Scientist: An arginine on a loop of our target, ureidoglycolate lyase from Alphaproteobacteria, sits among aspartates and leucines of the starting nanobody.

The target is: MSRTPPAGSFAARAEGAAKANGAAPRAVRLLPPDPAAFAPYGEFVEPPSGEDRRRFYSAHFDPPPGQSAPVLHTNRVPAASLPLVCDLVERHPHAAQVFLPLDVARYAVLVMPADEDGAPVPSRACGFLVPGTRGVVYRPGTWHMGATALDRDGHFAVLMWRGGPRADDEFRPVPPITLTEGPP

The starting binder is: EVQLVESGGGLVQAGGSLRLSCAASGFRFSQADNDWYRQAPGKQRVVVASIDPKEDTNYSNSVKGRFTISRDNAKNTVYLQMNSLKPEDTAVYYCAALPPDDEDYIKLLYWGQGTQVTVSS

Structure prediction before any mutation:
């Protein structure tokens, strides 16, 4: 497989984004969950509102990738505290991925857009501090940070359709992004 | 309330031109970064052009030399001039703004509703 990072786009954004003299590290203040801001990246998985008994998220998986099957597993995530540093992002170009906290107190979600070569755009990253009462579903191709658990060790159920012999996992280093507690 | 309203989309023949506008309000426009993104059917929304407060610009390789991003601080408007349009430029185009992260604003990428551009062969 001859996949290399797209020339120019990653190098120009990742390294060229560093400021001249006295450049500060990239920082993101974590915000309360905001469905409108998150919409390009996915949805938060939350209890139904009002008198509705169900809320559906199945459209993220319909139609499933050909020859795929659902894979549901759990992850153990060691406790972390803010500030956190993210220097690696991942995505699944062909399938949505769901993280459902099982016992997580709260966790950080960091997402960012892609350029036309598919590289992450860390200068446009945004972050959310999500209570353990809500999960997240990432759209196919969403660049995101790996799972976190703040304050104490935590566990997530993870659901993703996996298909064929080829893995649907992409990882890219990014310049370090420091995630901090939200606005004053 | 932050608002971004795109306009200027439409149907155009290959080789033609369009100028998109994005009227902005609810934040300090002159201090924000501004981007244009596009989303073709069945594809991810991807950045194609950006401009910062110093008017430094960046473009994706597929649009360099054909598209020009600009801003007018007096009108709180960002523009995308699209020349030499090709059928592969067909997409919904979104304006986005990243206000500065300071005591008045949260660093969050805000989005417009999008405007359709269709380039026929």
């Amino acid at each position: 497989m001859s996949r290399t990072p797209p020339a120019g786009s990653f190098a120009a954004r990742a390294e060229g984004a560093a400021k001249a003299n006295g450049a500060a590290p990239r920082a993101v203040r974590l915000l309360p969950p905001d469905p409108a801001a998150f919409a390009p990246y996915g949805e938060f998985v939350e209890p139904p509102s009002g008198e509705d008994r169900r809320r559906f998220y199945s459209a993220h998986f319909d139609p499933p990738p050909g020859q795929s099957a659902p894979v549901l597993h759990t992850n153990r995530v060691p406790a972390a505290s803010l500030p956190l540093v993210c220097d690696l992002v991942e995505r699944h170009p062909h399938a949505a991925q769901v993280f459902l906290p099982l016992d997580v107190a709260r966790y950080a979600v960091l997402v960012m857009p892609a350029d036309e070569d598919g590289a992450p755009v860390p200068s446009r990253a945004c972050g959310f501090l999500v209570p353990g009462t809500r999960g997240v579903v990432y759209r196919p191709g969403t660049w995101h940070m790996g799972a976190t658990a703040l304050d104490r060790d935590g566990h997530f159920a993870v659901l993703m359709w996996r298909g064929g012999p080829r893995a649907d996992d992409e990882f890219r280093p990014v310049p370090p992004i420091t995630l901090t507690e939200g606005p004053p | 309330e932050v608002q971004l309203v795109e306009s200027g989309g439409g149907l155009v023949q290959a080789g033609g031109s369009l100028r998109l506008s994005c009227a902005a309000s609810g934040f300090r426009f002159s201090q924000a970064d501004n981007d244009w993104y596009r989303q073709a059917p069945g594809k991810q929304r991807v950045v194609v052009a950006s401009i910062d407060p110093k008017e430094d610009t960046n473009y994706s390789n597929s649009v360099k030399g054909r598209f020009t991003i600009s801003r007018d601080n007096a009108k709180n408007t960002v523009y995308l001039q699209m020349n030499s349009l090709k059928p592969e430029d067909t997409a919904v185009y979104y304006c986005a703004a990243l206000p500065p992260d300071d005591e008045d604003y949260i660093k969050l990428l805000y989005w417009g509703q999008g405007t359709q551009v269709t380039v026929s062969s």

Colleague: That is target Arg124, numbering each chain sequentially rather than by an antibody scheme. Every structure and outcome here is computed, with no affinity measurement behind it.

Scientist: Binder Asp56, in CDR2, has no steady target contact. Is Asp56→Lys better, worse or equivalent?

Colleague: Equivalent, by prediction. Lysine finds no steady partner either, which may be why the charge reversal is tolerated. The starting design remains our reference, the best so far.

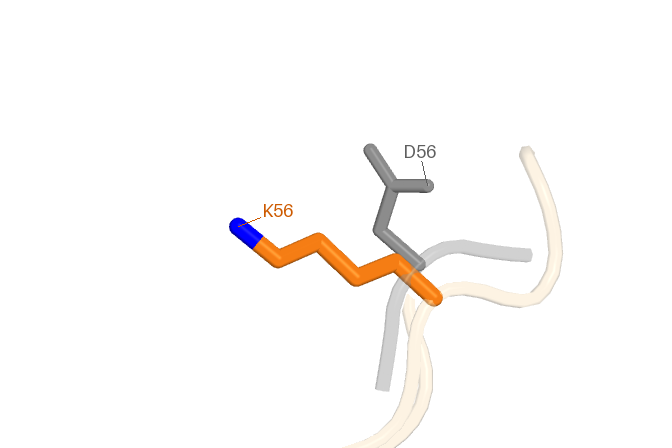
Asp56→Lys, with the old side chain gray and the new one orange; target residues, otherwise blue, are too distant to appear. Here and below, any dashes link polar atoms that lie close in one sampled model; a bond that most other predictions lack is treated as absent in the text.

Scientist: Binder Asn58, also in CDR2, only grazes target Arg13. What is the net effect of Asn58→Ile?

Colleague: A predicted gain in binding, making this the reference. The pose shifts, and isoleucine rests against target Gly8, Ser9, Phe10 and Arg13. Binder Val47 and Ser50 also reach that phenylalanine, and Ser50 hydrogen-bonds to target Arg13. A nonpolar side chain probably suits this aromatic patch better than an amide.

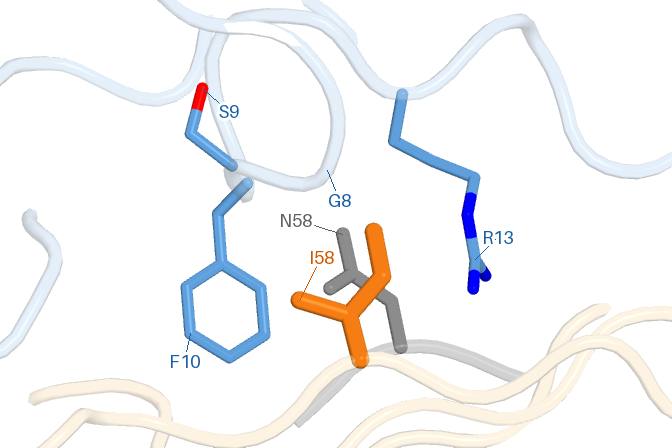
Asn58→Ile beside target Gly8, Ser9, Phe10 and Arg13.

Scientist: In CDR3, binder Leu98 lies against target Arg124. Is Leu98→Phe stronger or weaker than the reference?

Colleague: Weaker, as modelled. The ring touches target Ser123 and Arg124, but binder Leu108 loses target Ala37. The added bulk may unsettle the loop.

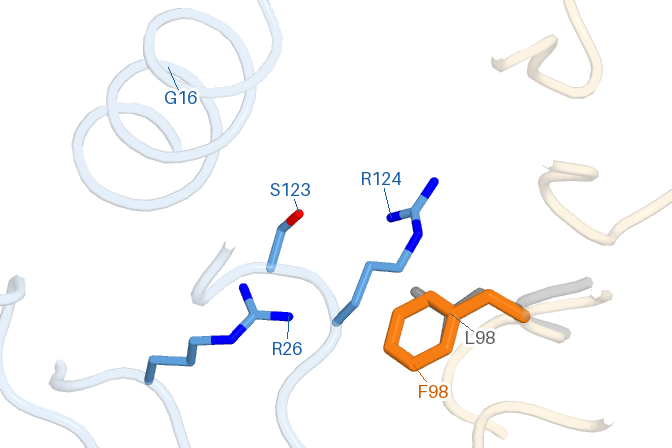
Leu98→Phe with target Ser123 and Arg124.

Scientist: Binder Lys107, in CDR3, brushes target Ala27 and Ala125. If we make Lys107→Ile, do we lose affinity?

Colleague: Yes, predicted affinity falls. Isoleucine only skims target Arg26, while binder Leu108 gains target Phe128. These contacts don't explain the loss.

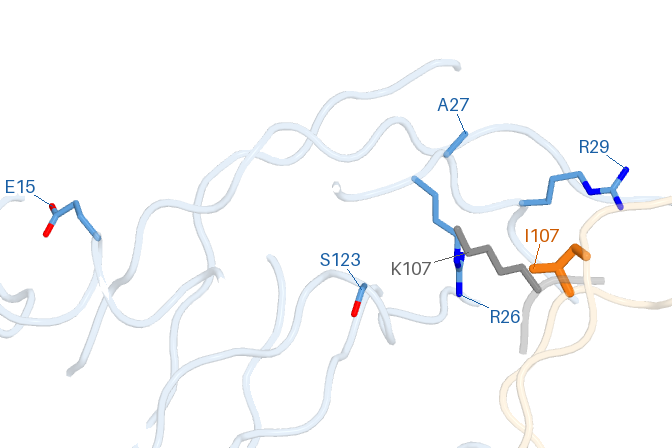
Lys107→Ile near target Glu15, Arg26, Ala27 and Arg29.

Scientist: In the reference, binder Asp56 has a backbone hydrogen bond with target Arg13, and Lys107 has those same light contacts. How does Asp56→Lys/Lys107→Ile rate?

Colleague: As a worse binder, by prediction. Binder Lys56 has no steady contact, and although Ile107 meets target Val28 and Arg29, binder Leu108 leaves target Cys126. The new packing apparently cannot offset the losses.

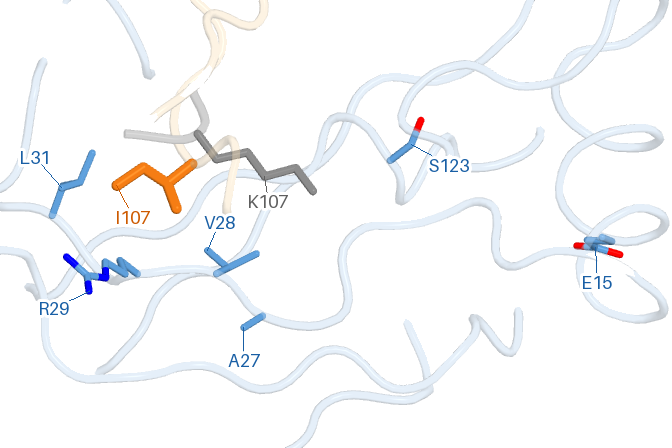
Lys107→Ile in the paired mutant, with target Val28 and Arg29.

Scientist: Binder Asp33, in CDR1, lies against target Arg124 and forms a salt bridge with it. What does Asp33→Trp do to binding overall?

Colleague: It gives a computed net loss. Tryptophan still touches the arginine but cannot pair with its charge, a likely cost. Binder Leu98 also loses target Arg124, and binder Leu108 loses target Cys126.

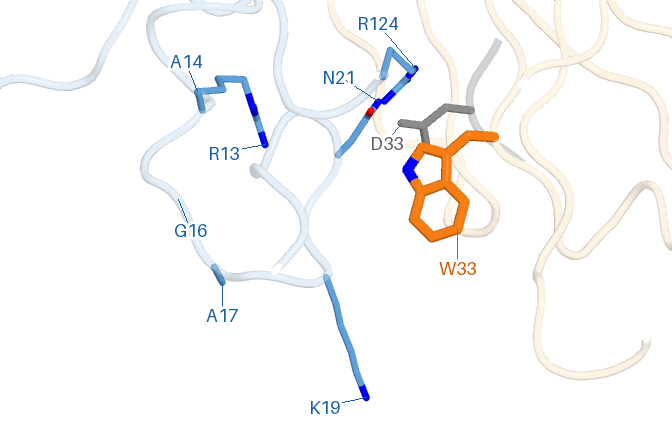
Asp33→Trp with target residues including Arg13 and Arg124.

Scientist: Binder Leu98 contacts target Arg124, while binder Leu108 sits against target Leu31, Ala37 and Cys126. Is Leu98→Phe/Leu108→Arg stronger or weaker?

Colleague: Stronger in the prediction, so both mutations enter the reference. Binder Phe98 meets target Ser123 and Arg124. Binder Arg108 keeps the leucine's contacts and adds a salt bridge to target Asp34. Since Phe98 alone fares worse, the arginine probably drives the gain, its long stem packing while its tip pairs with the acid.

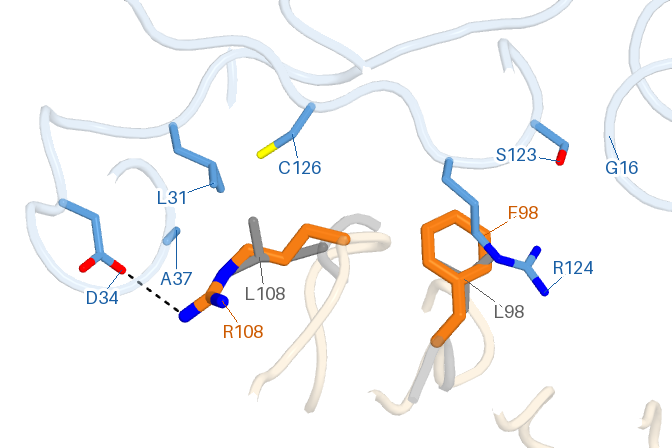
Leu98→Phe/Leu108→Arg with target Leu31, Asp34, Ala37, Ser123, Arg124 and Cys126.

Scientist: Binder Asp56 has no steady contact in this reference. Does Asp56→Lys cost affinity here?

Colleague: Yes, modelled affinity drops. Lysine makes a backbone hydrogen bond with target Arg13, but binder Lys107 loses a salt bridge to target Glu15, which may matter more.

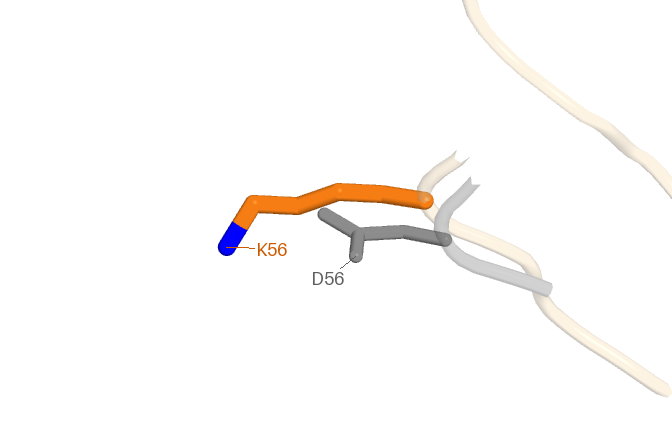
Asp56→Lys, with no target residue near enough to draw.

Scientist: Binder Tyr105, in CDR3, grazes target Arg29, and binder Lys107 pairs with target Glu15. Is Tyr105→Gly/Lys107→Ile better, worse or equivalent?

Colleague: Far worse, by prediction. No reliable pose emerges, so there are no contacts to read. Glycine may loosen the loop while isoleucine removes a charge pair, but this round cannot separate them.

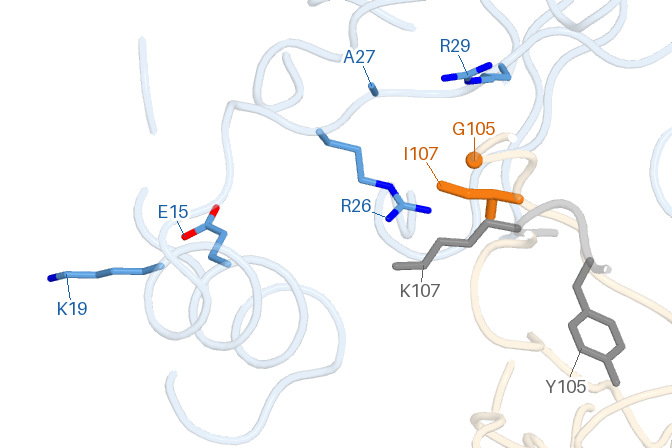
Tyr105→Gly/Lys107→Ile with target residues including Glu15 and Arg29.

Scientist: Binder Asp104, in CDR3, has no steady partner, whereas Lys107 has target Glu15. What is the net effect of Asp104→Glu/Lys107→Ile?

Colleague: A large predicted loss. Binder Glu104 remains unengaged, and Ile107 only brushes target Leu31. In the binder's framework, Gln44 loses its hydrogen bond to target Arg91, and Val46 leaves target Ala114. The missing salt bridge may contribute.

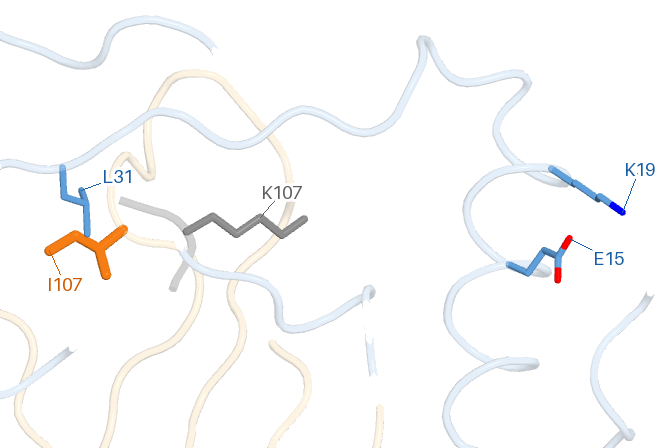
Lys107→Ile in this pair, with target Glu15, Lys19 and Leu31.

Scientist: Binder Tyr105 makes only glancing contact with target Arg29. Is Tyr105→Phe stronger or weaker than the reference?

Colleague: Stronger, as computed, and it becomes the reference. Binder Phe105 and Asp102 form backbone hydrogen bonds with target Arg29, and binder Ile106 settles against it. Dropping the hydroxyl while keeping the ring seems to seat the loop better.

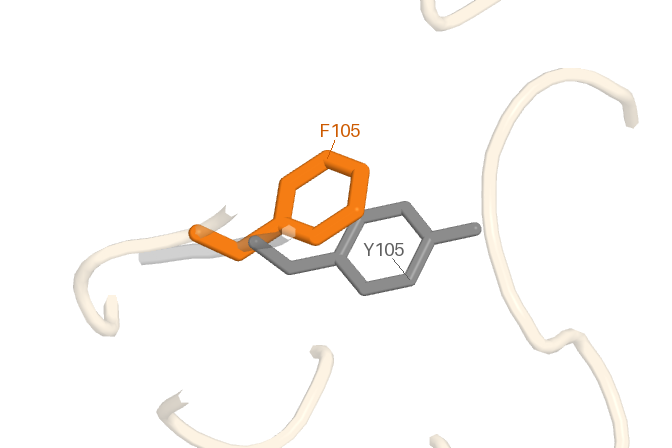
Tyr105→Phe, with no target residue within drawing range.

Scientist: Binder Lys107 now has no steady target contact. If we make Lys107→Ile, do we lose affinity?

Colleague: Yes, predicted affinity falls sharply. Isoleucine skims target Arg26, Ala27 and Arg29. Binder Asp56 gains a backbone hydrogen bond with target Arg13, but binder Ile106 loses target Pro183. The contacts hardly explain so large a drop; perhaps a branched, nonpolar residue distorts this loop.

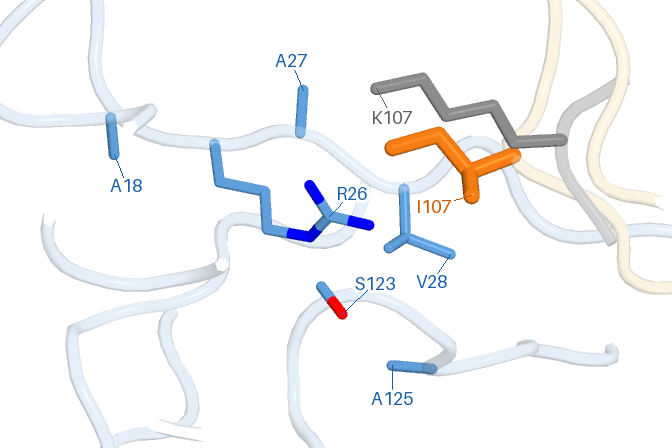
Lys107→Ile near target Arg26, Ala27 and Val28.

Scientist: Binder Asp104 still lacks a steady partner. How would you rate Asp104→Glu alone?

Colleague: Equivalent in the prediction, so the reference stands. Glutamate keeps the charge and is just as unengaged. That suggests Lys107→Ile is the costly half of the earlier pair, though the reference differs.

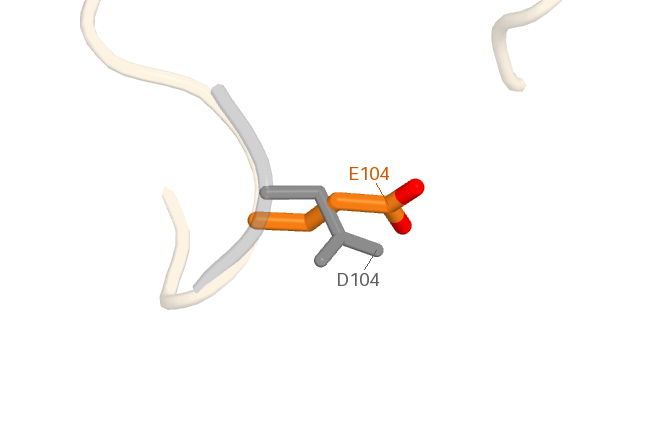
Asp104→Glu, with no target residue close enough to show.

Scientist: Binder Asp56 now lightly touches target Arg13. What is the net effect of Asp56→Lys on this reference?

Colleague: A large loss in modelled binding. Lysine grazes the same arginine, and binder Asp102 loses its backbone bond with target Arg29. Charge repulsion is possible, but the local contacts don't explain why a mutation neutral in the starting design costs so much here.

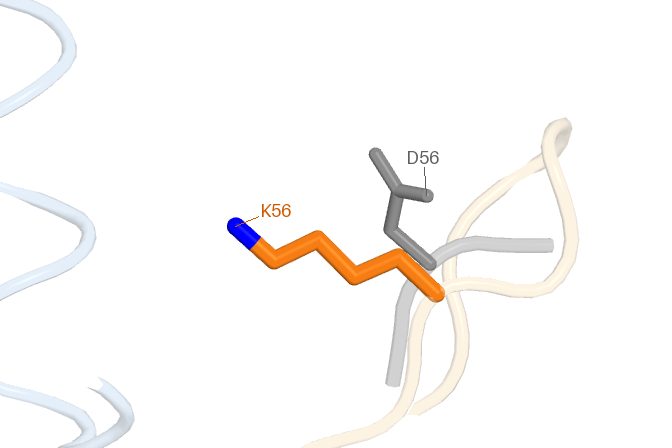
Asp56→Lys, without any target residue near enough to appear.

Scientist: Binder Leu109, in CDR3, rests on target Arg124. Is Leu109→Ala stronger or weaker?

Colleague: Weaker, by prediction. Alanine gives up the arginine and only brushes target Ala37. Binder Gln44 and Asp102 lose hydrogen bonds to target Gly141 and Arg29 respectively, and binder Val46 leaves target Ala114. Leucine's bulk probably steadies the wider interface.

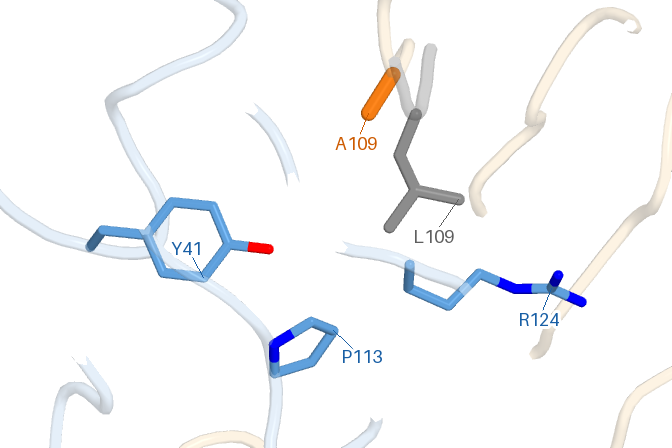
Leu109→Ala with target Tyr41, Pro113 and Arg124.

Scientist: Binder Asp35, in CDR1, forms a salt bridge with target Arg124. Do we lose affinity with Asp35→Leu?

Colleague: Yes, computed affinity falls steeply. The variant has no dependable pose. Leucine is similar in shape but uncharged, so the salt bridge is probably an anchor.

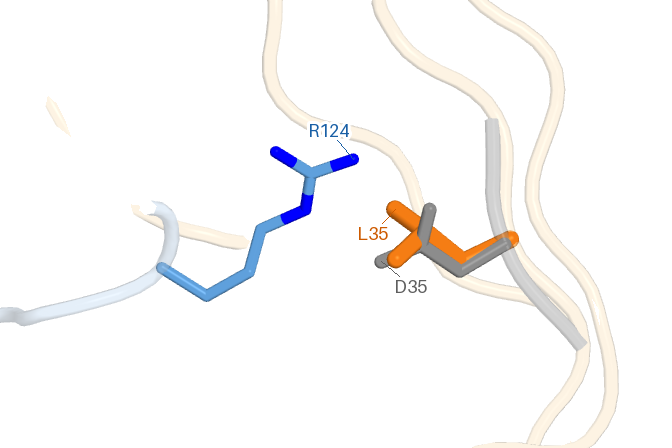
Asp35→Leu laid onto the earlier design's pose, beside target Arg124.

Scientist: Binder Ile58 nestles against target Ser9, Phe10 and Arg13. Is Ile58→Lys better, worse or equivalent?

Colleague: Far worse, as modelled. Lysine holds no steady contact, and binder Gln44 and Asp102 lose hydrogen bonds to target Arg91 and Arg29 respectively. A positive charge likely fits poorly beside that phenylalanine and arginine.

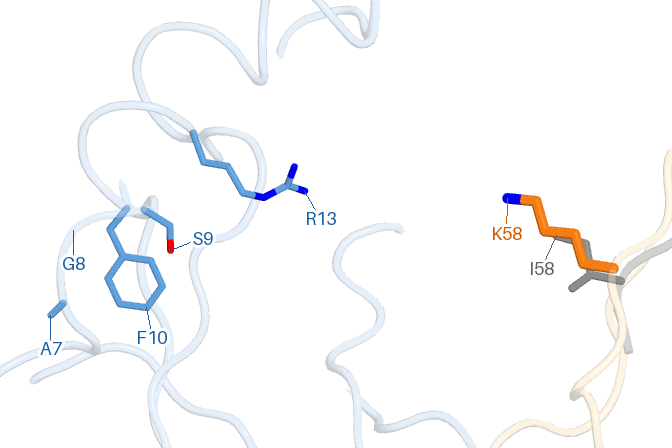
Ile58→Lys with target Ser9, Phe10 and Arg13.

Scientist: Binder Asp56 grazes target Arg13, and binder Phe105 has its backbone bond with target Arg29. What is the net effect of Asp56→Lys/Phe105→Gly?

Colleague: A large predicted loss. Binder Lys56 has no steady contact. Gly105 keeps the backbone bond, but target Arg29 loses its salt bridge, hydrogen bond and packing with binder Asp101, Asp102 and Ile106 respectively. Glycine may slacken the loop, yet Asp56→Lys alone is also far worse, so its share is unclear.

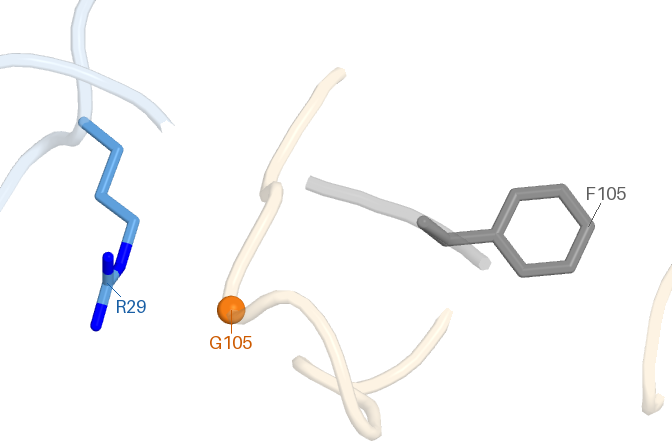
Phe105→Gly beside target Arg29, with the old binder laid onto the new pose.

Scientist: Which design comes out best overall?

Colleague: The one carrying Asn58→Ile/Leu98→Phe/Tyr105→Phe/Leu108→Arg. It is predicted to bind far better than the start, and its interface is modelled with confidence.

Its sequence is: EVQLVESGGGLVQAGGSLRLSCAASGFRFSQADNDWYRQAPGKQRVVVASIDPKEDTIYSNSVKGRFTISRDNAKNTVYLQMNSLKPEDTAVYYCAAFPPDDEDFIKRLYWGQGTQVTVSS

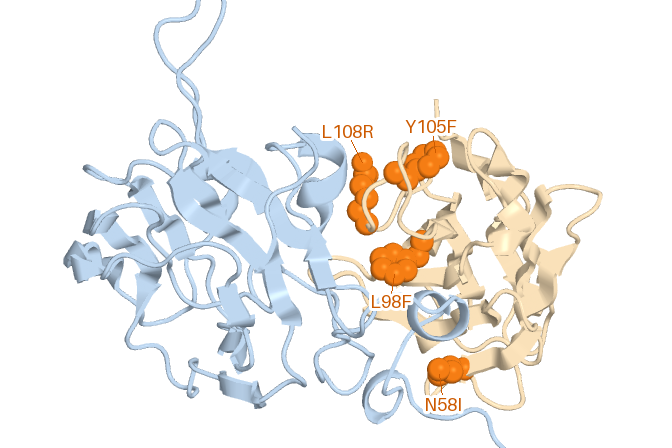
The whole final complex, target pale blue and binder pale orange, with side chains that differ from the start as orange spheres.

Scientist: So what does this target want from a binder?

Colleague: The predictions favor surrounding target Arg124 with acids at binder positions 33 and 35 and a bulky nonpolar residue at 109. Binder Phe98 lies there too, but appears in an improvement only alongside Arg108. They also favor isoleucine at binder 58 against target Phe10, phenylalanine at binder 105 in the loop that holds target Arg29, and arginine at binder 108, which packs while reaching target Asp34.

The binder's framework contributes as well, though no round tests it: Arg38, Ser60 and Ser62 engage target Glu116, Val47 pairs backbones with target Ala114, and Trp111 rests on target Pro40.

On the binder, the predictions tolerate either acid at 104. They argue against nonpolar replacements for the CDR1 aspartates, alanine at 109, lysine at 58 and, less certainly, glycine at 105. They also disfavor isoleucine at 107 and, once Ile58 is present, lysine at 56, even where the original residues seem to touch very little.